The target was a BLUF domain-containing protein from Maricaulis. Its binding site combined a stretch of strand with neighbouring helices and loops, and offered hydrophobic side chains, charged groups and exposed backbone. The binder was a nanobody, with both chains numbered sequentially as shown, without an antibody numbering scheme. All structures and changes in binding were computed from modelled interfaces, and none was measured.

Target sequence: MLQPDVRMLHRMVLAARSKIDTGPGALNGAFGSVLASCMRTSVAEGVTGGMVVEAGHFLEVLEGGDEALCAYHDRAANDDRVDGLQVLEFVPVLRREYATWAVAVSKPGVTQPDLMVAINEKRAGPFAVSQHVRRVLKTGVLAETPPLCVAA

Starting nanobody: QVQLQESGGGLVQAGGSLRLSCTVSGRTDDINVLGWFRQAAGKGREFVAAMFWRNGLTYHTDSVKGRFTISKDSAKNTMYLQMNSLKPEDTAVYYCAHLEPGKSQYLAEEYDNWGQGTQVTVSS

Predicted structure:
Amino acid sequence: MLQPDVRMLHRMVLAARSKIDTGPGALNGAFGSVLASCMRTSVAEGVTGGMVVEAGHFLEVLEGGDEALCAYHDRAANDDRVDGLQVLEFVPVLRREYATWAVAVSKPGVTQPDLMVAINEKRAGPFAVSQHVRRVLKTGVLAETPPLCVAA
Amino acid sequence: QVQLQESGGGLVQAGGSLRLSCTVSGRTDDINVLGWFRQAAGKGREFVAAMFWRNGLTYHTDSVKGRFTISKDSAKNTMYLQMNSLKPEDTAVYYCAHLEPGKSQYLAEEYDNWGQGTQVTVSS
Repeated sequence: MLQPDVRMLHRMVLAARSKIDTGPGALNGAFGSVLASCMRTSVAEGVTGGMVVEAGHFLEVLEGGDEALCAYHDRAANDDRVDGLQVLEFVPVLRREYATWAVAVSKPGVTQPDLMVAINEKRAGPFAVSQHVRRVLKTGVLAETPPLCVAA
Repeated sequence: QVQLQESGGGLVQAGGSLRLSCTVSGRTDDINVLGWFRQAAGKGREFVAAMFWRNGLTYHTDSVKGRFTISKDSAKNTMYLQMNSLKPEDTAVYYCAHLEPGKSQYLAEEYDNWGQGTQVTVSS
């Protein structure tokens, strides 16, 4: 019998900057395309977790099989819209904490500018990022825009 | 705790190659991240590359991307740094280090265990 906990489930914490405009007034095809790519990966590869978009940054907590998470990482590392990609954590875990995949945009009042500075200076730890992702997903507006690109 | 020992340093002409080794002993069941750092004379320790040991995912600093390759031999508990197309600015003491979970792999001060270092000197 396989040992699913060891093989199947890992957690990856990522941070990166966007080379494209992610602001609300510039939510256009480019941002929608990023969201569609993230959602397609979640559906196809059994990845769950959350993404926060804040101040031109993408912060992500991902759960899934180690091969699926590595593939996700490799796509992000080779994506021209992504800059400064950091893998802050990649560890086996015993159980999922996220049942689905969700994306949220930080609202005024829930942003953490000091964390964004720490990410830019490569001094952010995975705990600060993962807690912020959890907080924004609990309190923020989910940006589950139905991406027209997912069907493509 | 884990113990780390580097080897493979030496003198090499610009354009040459070296392979560094980092052998891990002690509590090898708990290896999380192994990293390579380097320290040139009068400078701080600079991140070079790291590997998430269990799954082999690797990451390199931009200045060595395409020239340096990190790999492992799990049976020997050994990480390697293959350094190609060496330049004089690659001259440094190279260290391997181990990082426990929950810390940033890019910050030297966060790493928990260090080897003693191996000198790499690249002549022009």

In the starting model, the nanobody's CDR2 loop lay against the target's strand residues Val87, Glu89, Phe90 and Pro92 and its helical His73. CDR3 met Gln86 and Val87 and the target loop carrying Lys122 and Arg123. Each step applied one or two swaps to the running best, initially the starting nanobody.

The first step put phenylalanine in place of Ser104, a CDR3 residue that grazed the target's Lys122, Ala124 and Pro126. Compared with the running best, the swap produced looser predicted binding. The variant could not be placed reliably on the target, perhaps because there was too little room for an aromatic ring beside this loop.

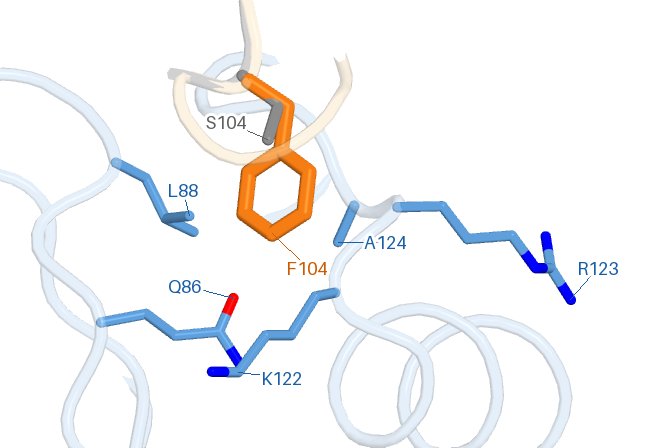
Phenylalanine (orange) in place of Ser104 (gray), overlaid on the earlier pose, with target residues including Lys122, Arg123 and Ala124 in blue. These views use one predicted model apiece and draw its polar contacts as dashes; the discussion ignores those that don't recur across predictions.

The second step combined tyrosine in place of Lys103 with valine in place of Tyr106, both in CDR3. Lys103 had brushed the target's Leu88 and Pro126, while Tyr106 had rested against Gln86 and Lys122. In silico, the pair lowered affinity for the target, and the binding mode became uncertain. Valine may have been too short to cover the same surface, although the two swaps could not be separated.

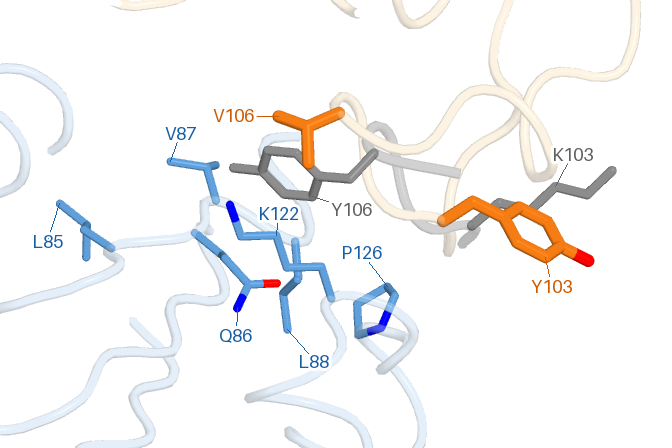
Tyrosine in place of Lys103 and valine in place of Tyr106, near the target's Gln86, Leu88, Lys122 and Pro126.

Next came tryptophan in place of Phe52, a CDR2 residue lying across the target's Val87, Glu89 and Phe90, together with histidine in place of Tyr106, the partner of Gln86 and Lys122. Predicted binding by this variant trailed that of the running best. No dependable pose emerged. Both positions stayed aromatic, which suggested that ring size or polarity mattered at one of them at least.

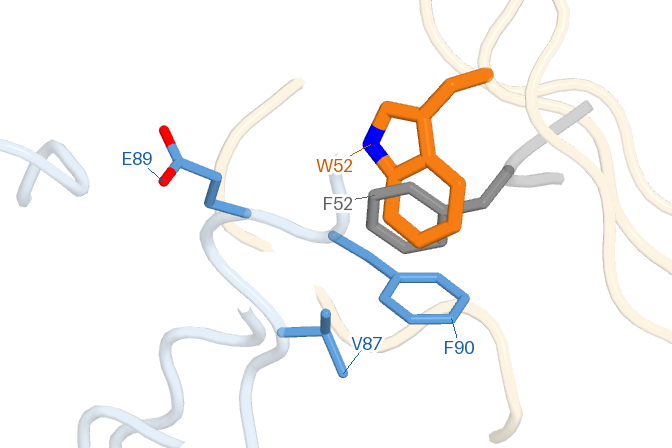
Tryptophan in place of Phe52, beside the target's Val87, Glu89 and Phe90.

The fourth step placed leucine alone at the position of Tyr106, which packed against the target's Gln86 and Lys122. This gave looser modelled binding than the running best, and the complex was poorly defined. Hydrophobicity alone was apparently insufficient. A flat ring with a polar tip may have been a better match for these long, polar-ended target side chains.

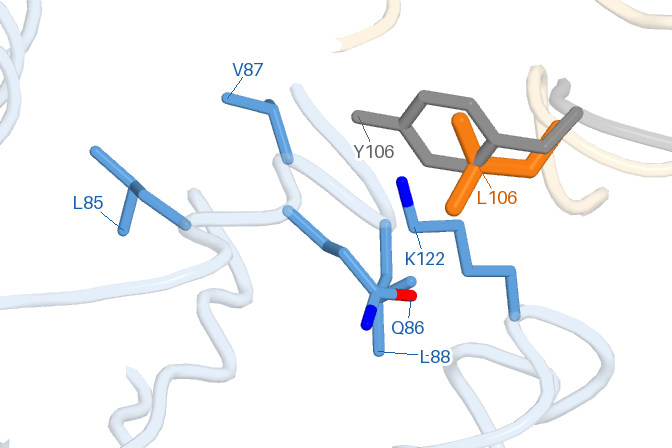
Leucine in place of Tyr106, near the target's Gln86 and Lys122.

The fifth step introduced isoleucine in place of Leu57 in CDR2 and serine in place of Gly102 in CDR3. The leucine had leaned on the target's His73 and Phe90, and the glycine had just reached Pro126. Computed affinity fell, and the nanobody's position was left unresolved. Isoleucine branches closer to the backbone and serine allows fewer conformations than glycine, so either could have disturbed the fit.

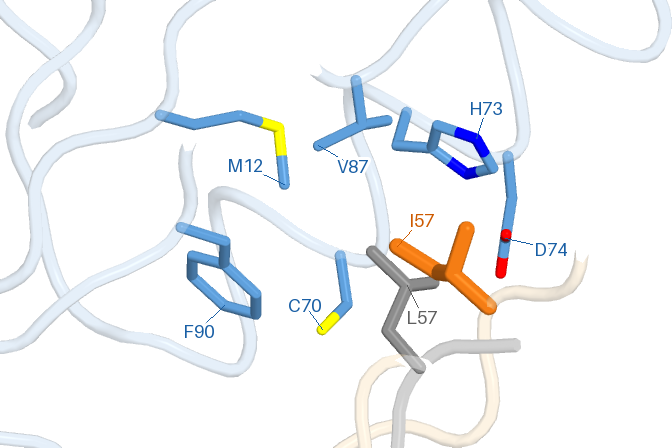
Isoleucine in place of Leu57, near the target's His73, Val87 and Phe90.

The sixth step put alanine in place of Val33, a CDR1 residue with no persistent contact with the target. The variant fell behind the running best in predicted binding and lacked a trustworthy pose. Interface contacts did not explain this, though the valine may have supported the binding loops from within the nanobody.

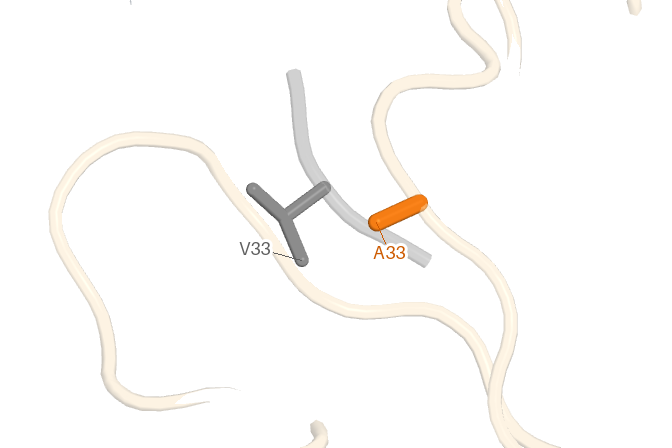
Alanine in place of Val33, with no target residue close enough to be drawn.

The seventh step paired methionine in place of Phe52, which covered the target's Val87, Glu89 and Phe90, with leucine in place of Pro101, a CDR3 residue skimming Val91. Together they produced looser predicted binding, with no clear placement on the target. Each swap exchanged a ring for a flexible side chain, which could have cost packing in CDR2 or rigidity in CDR3.

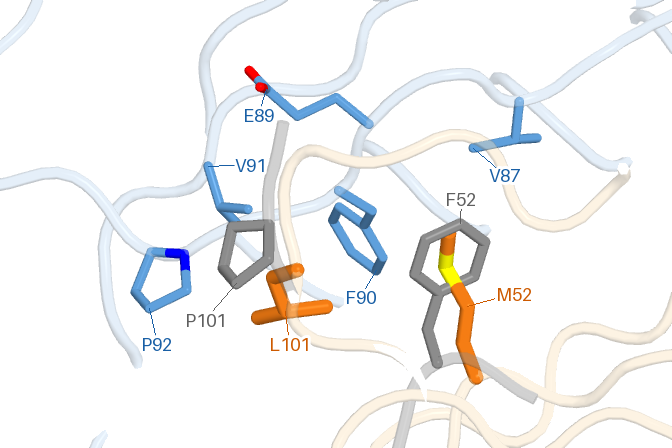
Methionine in place of Phe52 and leucine in place of Pro101, along the target's Val87, Glu89, Phe90, Val91 and Pro92.

The eighth step used asparagine in place of Arg54, which lay against the target's Pro92 from CDR2, and glutamine in place of Pro101, near Val91. In silico, affinity dropped and the pose was again uncertain. Asparagine may have lacked the reach of arginine's long carbon chain, or the loss of proline may have loosened CDR3.

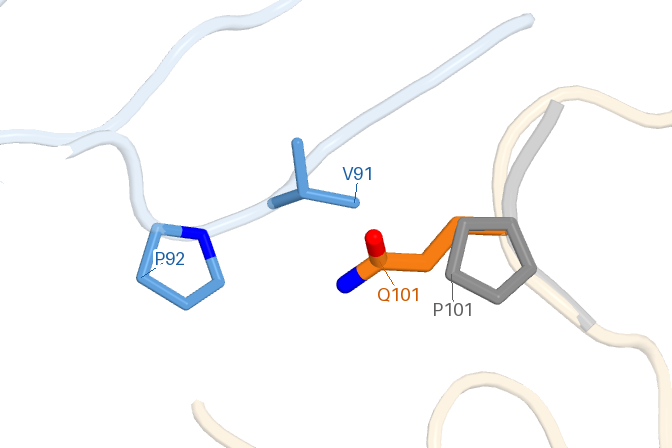
Glutamine in place of Pro101, overlaid on the earlier pose near the target's Val91 and Pro92.

The ninth step brought tyrosine in place of Phe52, over the target's Val87, Glu89 and Phe90, and glycine in place of Leu107, a CDR3 residue resting on Arg123. Modelled binding trailed that of the running best, and no reliable complex was obtained. The added hydroxyl may have fitted poorly, while glycine left no side chain to meet the arginine. The starting nanobody remained the running best.

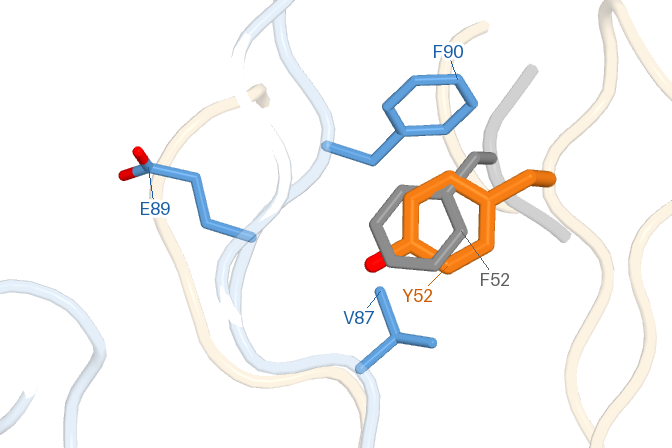
Tyrosine in place of Phe52, beside the target's Val87, Glu89 and Phe90.

The tenth step combined threonine in place of Asn55 in CDR2 with methionine in place of Gln105 in CDR3. Asn55 had sat against the target's Phe90, and Gln105 had hydrogen-bonded to the backbone of Val87. The pair produced tighter predicted binding and was carried forward. Thr55 kept the Phe90 contact, whereas Met105 lost the hydrogen bond and only grazed Val87. Threonine's methyl group may have suited the aromatic ring, but neither swap was tested alone.

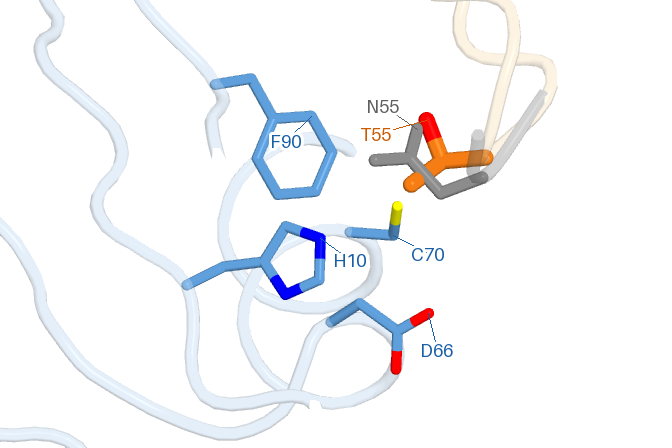
Threonine in place of Asn55, near the target's His10, Asp66, Cys70 and Phe90.

The eleventh step put alanine in place of Arg54, which contacted the target's Pro92, and aspartate in place of Tyr106, which contacted Gln86 and Lys122. Computed affinity fell sharply, and the variant could not be positioned with confidence. Both swaps shortened a packing side chain, and any attraction between aspartate and the target's lysine apparently did not compensate.

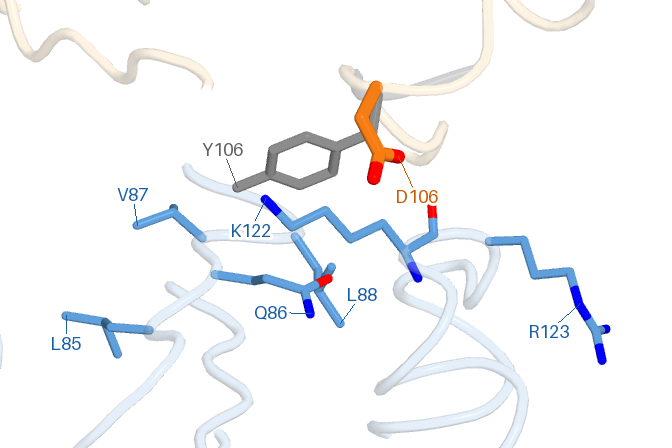
Aspartate in place of Tyr106, overlaid on the earlier pose near the target's Gln86, Lys122 and Arg123.

The twelfth step tested histidine in place of Asn32, a CDR1 residue at the fringe of the target's Phe90 and Val91. Predicted binding resembled that of the running best, and the swap was not kept. Histidine made the same faint contacts, suggesting a peripheral position. A hydrogen bond appeared between the binder's Ser104 and the backbone of the target's Lys122, without evident net benefit.

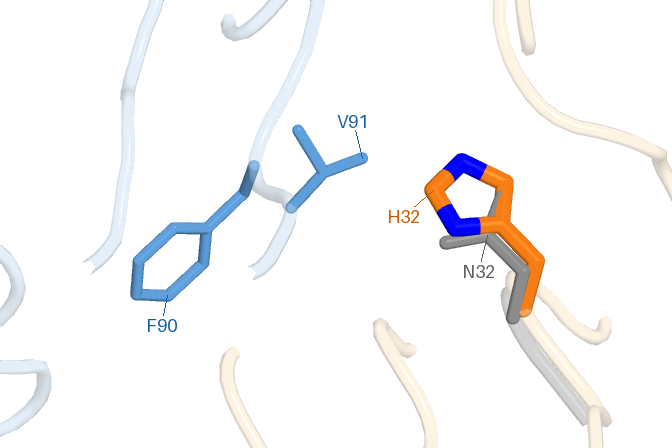
Histidine in place of Asn32, near the target's Phe90 and Val91.

The thirteenth step joined proline in place of Phe52, the partner of the target's Val87, Glu89 and Phe90, with lysine in place of Tyr106, the partner of Gln86 and Lys122. The result was much looser modelled binding and an ill-defined complex. Both aromatic surfaces were gone. Proline may also have distorted CDR2, and the new lysine could have been repelled by the target's Lys122.

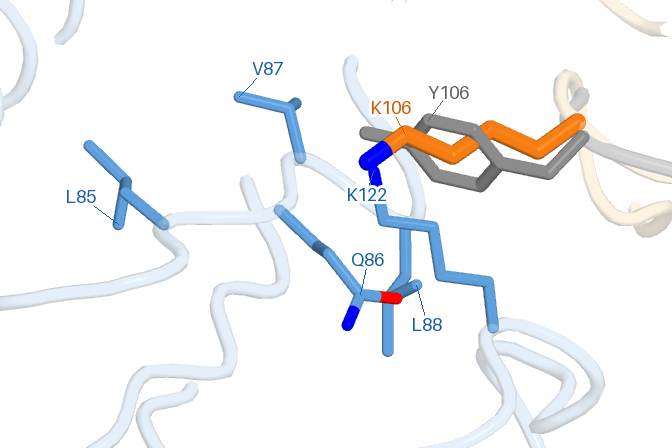
Lysine in place of Tyr106, overlaid on the earlier pose near the target's Gln86 and Lys122.

The fourteenth step introduced alanine in place of Thr58, a CDR2 residue without lasting target contact, and proline in place of Ser104, which lightly touched the target's Lys122, Ala124 and Pro126. In silico, the pair raised affinity and became part of the running best. Ala58 stayed clear of the target, while Pro104 nestled against Arg123, Ala124 and Gly125. Unlike phenylalanine, the compact proline ring may have fitted this loop while stiffening CDR3, although a contribution from Ala58 could not be excluded.

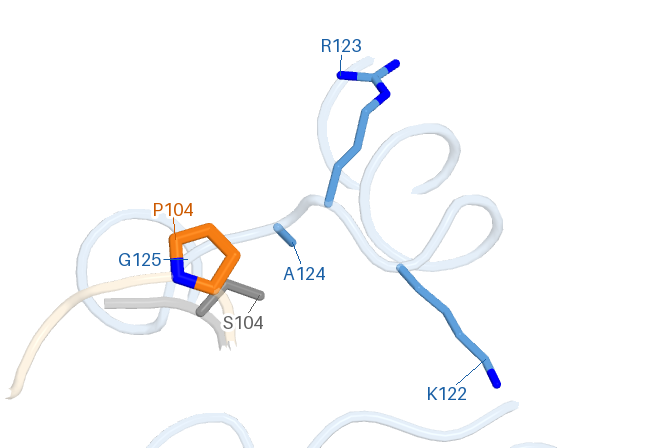
Proline in place of Ser104, beside the target's Lys122, Arg123, Ala124 and Gly125.

The fifteenth step put asparagine in place of Leu57, which by then packed against the target's His73, Val87 and Phe90. Predicted binding lagged far behind that of the running best, and no credible pose remained. Asparagine is close to leucine in size and branching, so the likely cause was a polar amide placed in a largely hydrophobic patch.

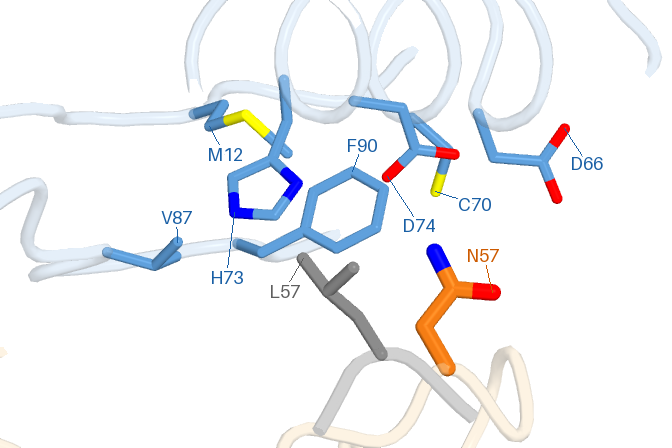
Asparagine in place of Leu57, near the target's His73, Val87 and Phe90.

The sixteenth step paired leucine in place of Tyr59 with tryptophan in place of Tyr106. Tyr59, in CDR2, had hydrogen-bonded to the target's His73 and packed against both it and Val87, while Tyr106 had met Gln86 and Lys122. These swaps produced far looser predicted binding. Leu59 retained only the Val87 contact, and Trp106 kept both of tyrosine's partners. The lost His73 interactions offered a plausible explanation, but the larger ring at 106 may also have fitted less well.

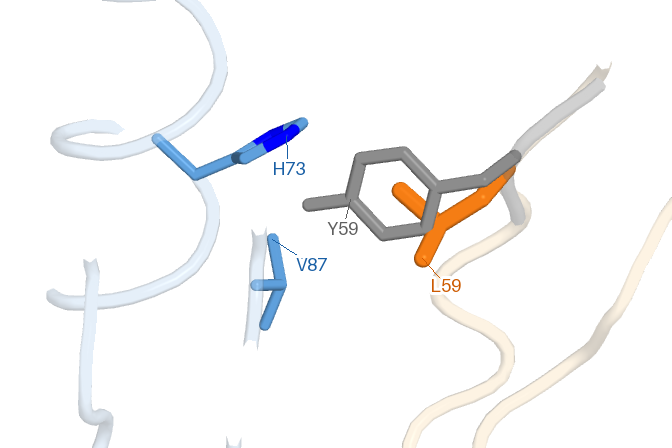
Leucine in place of Tyr59, near the target's His73 and Val87.

The seventeenth step placed asparagine at the position of Met105, which made only glancing contact with the target's Val87. Computed affinity rose markedly, and the swap was retained. Asn105 restored the hydrogen bond to the Val87 backbone that glutamine had originally made, while the binder's Tyr59 ceased to pack against that valine. A short amide probably suited the exposed strand backbone better than methionine, which cannot donate such a bond. Asparagine and glutamine were not compared directly.

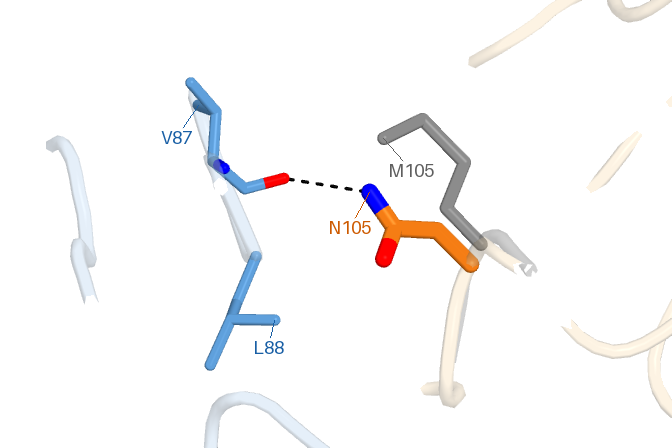
Asparagine in place of Met105, beside the target's Val87 and Leu88.

The eighteenth step put leucine in place of Thr55, which rested on the target's Phe90. Modelled binding trailed that of the running best, and threonine stayed. Leu55 reached His10 and Asp66 as well as Phe90, but the binder's Arg54 lost its contact with Pro92. The bulkier side chain may have displaced the CDR2 tip or crowded the charged Asp66, outweighing the added contact.

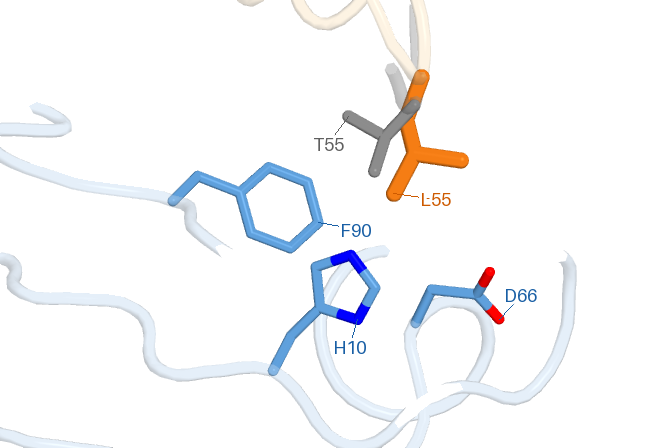
Leucine in place of Thr55, near the target's His10, Asp66 and Phe90.

The best design overall was that of the seventeenth step. It carried threonine in place of Asn55, alanine in place of Thr58, proline in place of Ser104 and asparagine in place of Gln105. Its interface was modelled with confidence, and its predicted binding was far stronger than that of the starting nanobody.

Final nanobody: QVQLQESGGGLVQAGGSLRLSCTVSGRTDDINVLGWFRQAAGKGREFVAAMFWRTGLAYHTDSVKGRFTISKDSAKNTMYLQMNSLKPEDTAVYYCAHLEPGKPNYLAEEYDNWGQGTQVTVSS

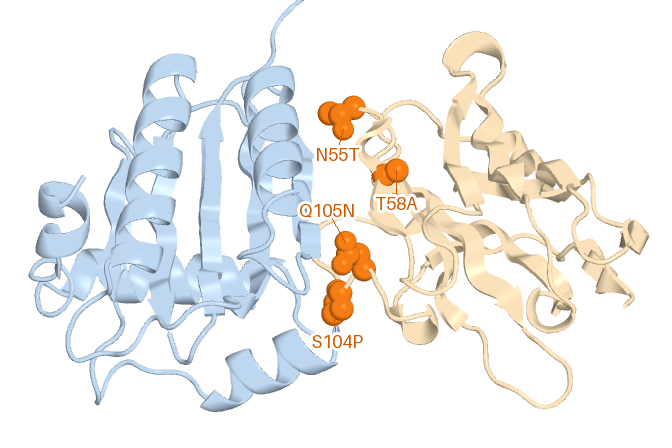
The whole final complex, with the target in pale blue, the nanobody in pale orange and the side chains that differed from the start as orange spheres.

Against this target, the predictions favored hydrophobic cover from CDR2 over the surface around Val87 and Phe90. The binder's Phe52 and Leu57 supplied it, with a compact Thr55 beside them and Arg54 reaching to the target's Pro92. In CDR3, they favored a short amide at 105 for the Val87 backbone, tyrosine at 106 against Gln86 and Lys122, and proline at 104 with leucine at 107 along the Arg123 loop. The support was most direct for Leu57, Asn105 and Tyr106, where single swaps showed an effect. The cases for Phe52, Arg54, Pro104, Leu107 and a hydrogen-bonding Tyr59 rested on paired swaps. The predictions argued against a polar side chain at 57, bulky ones at 55 or 104, trimming Val33, and every tested variant that replaced Phe52 or Tyr106.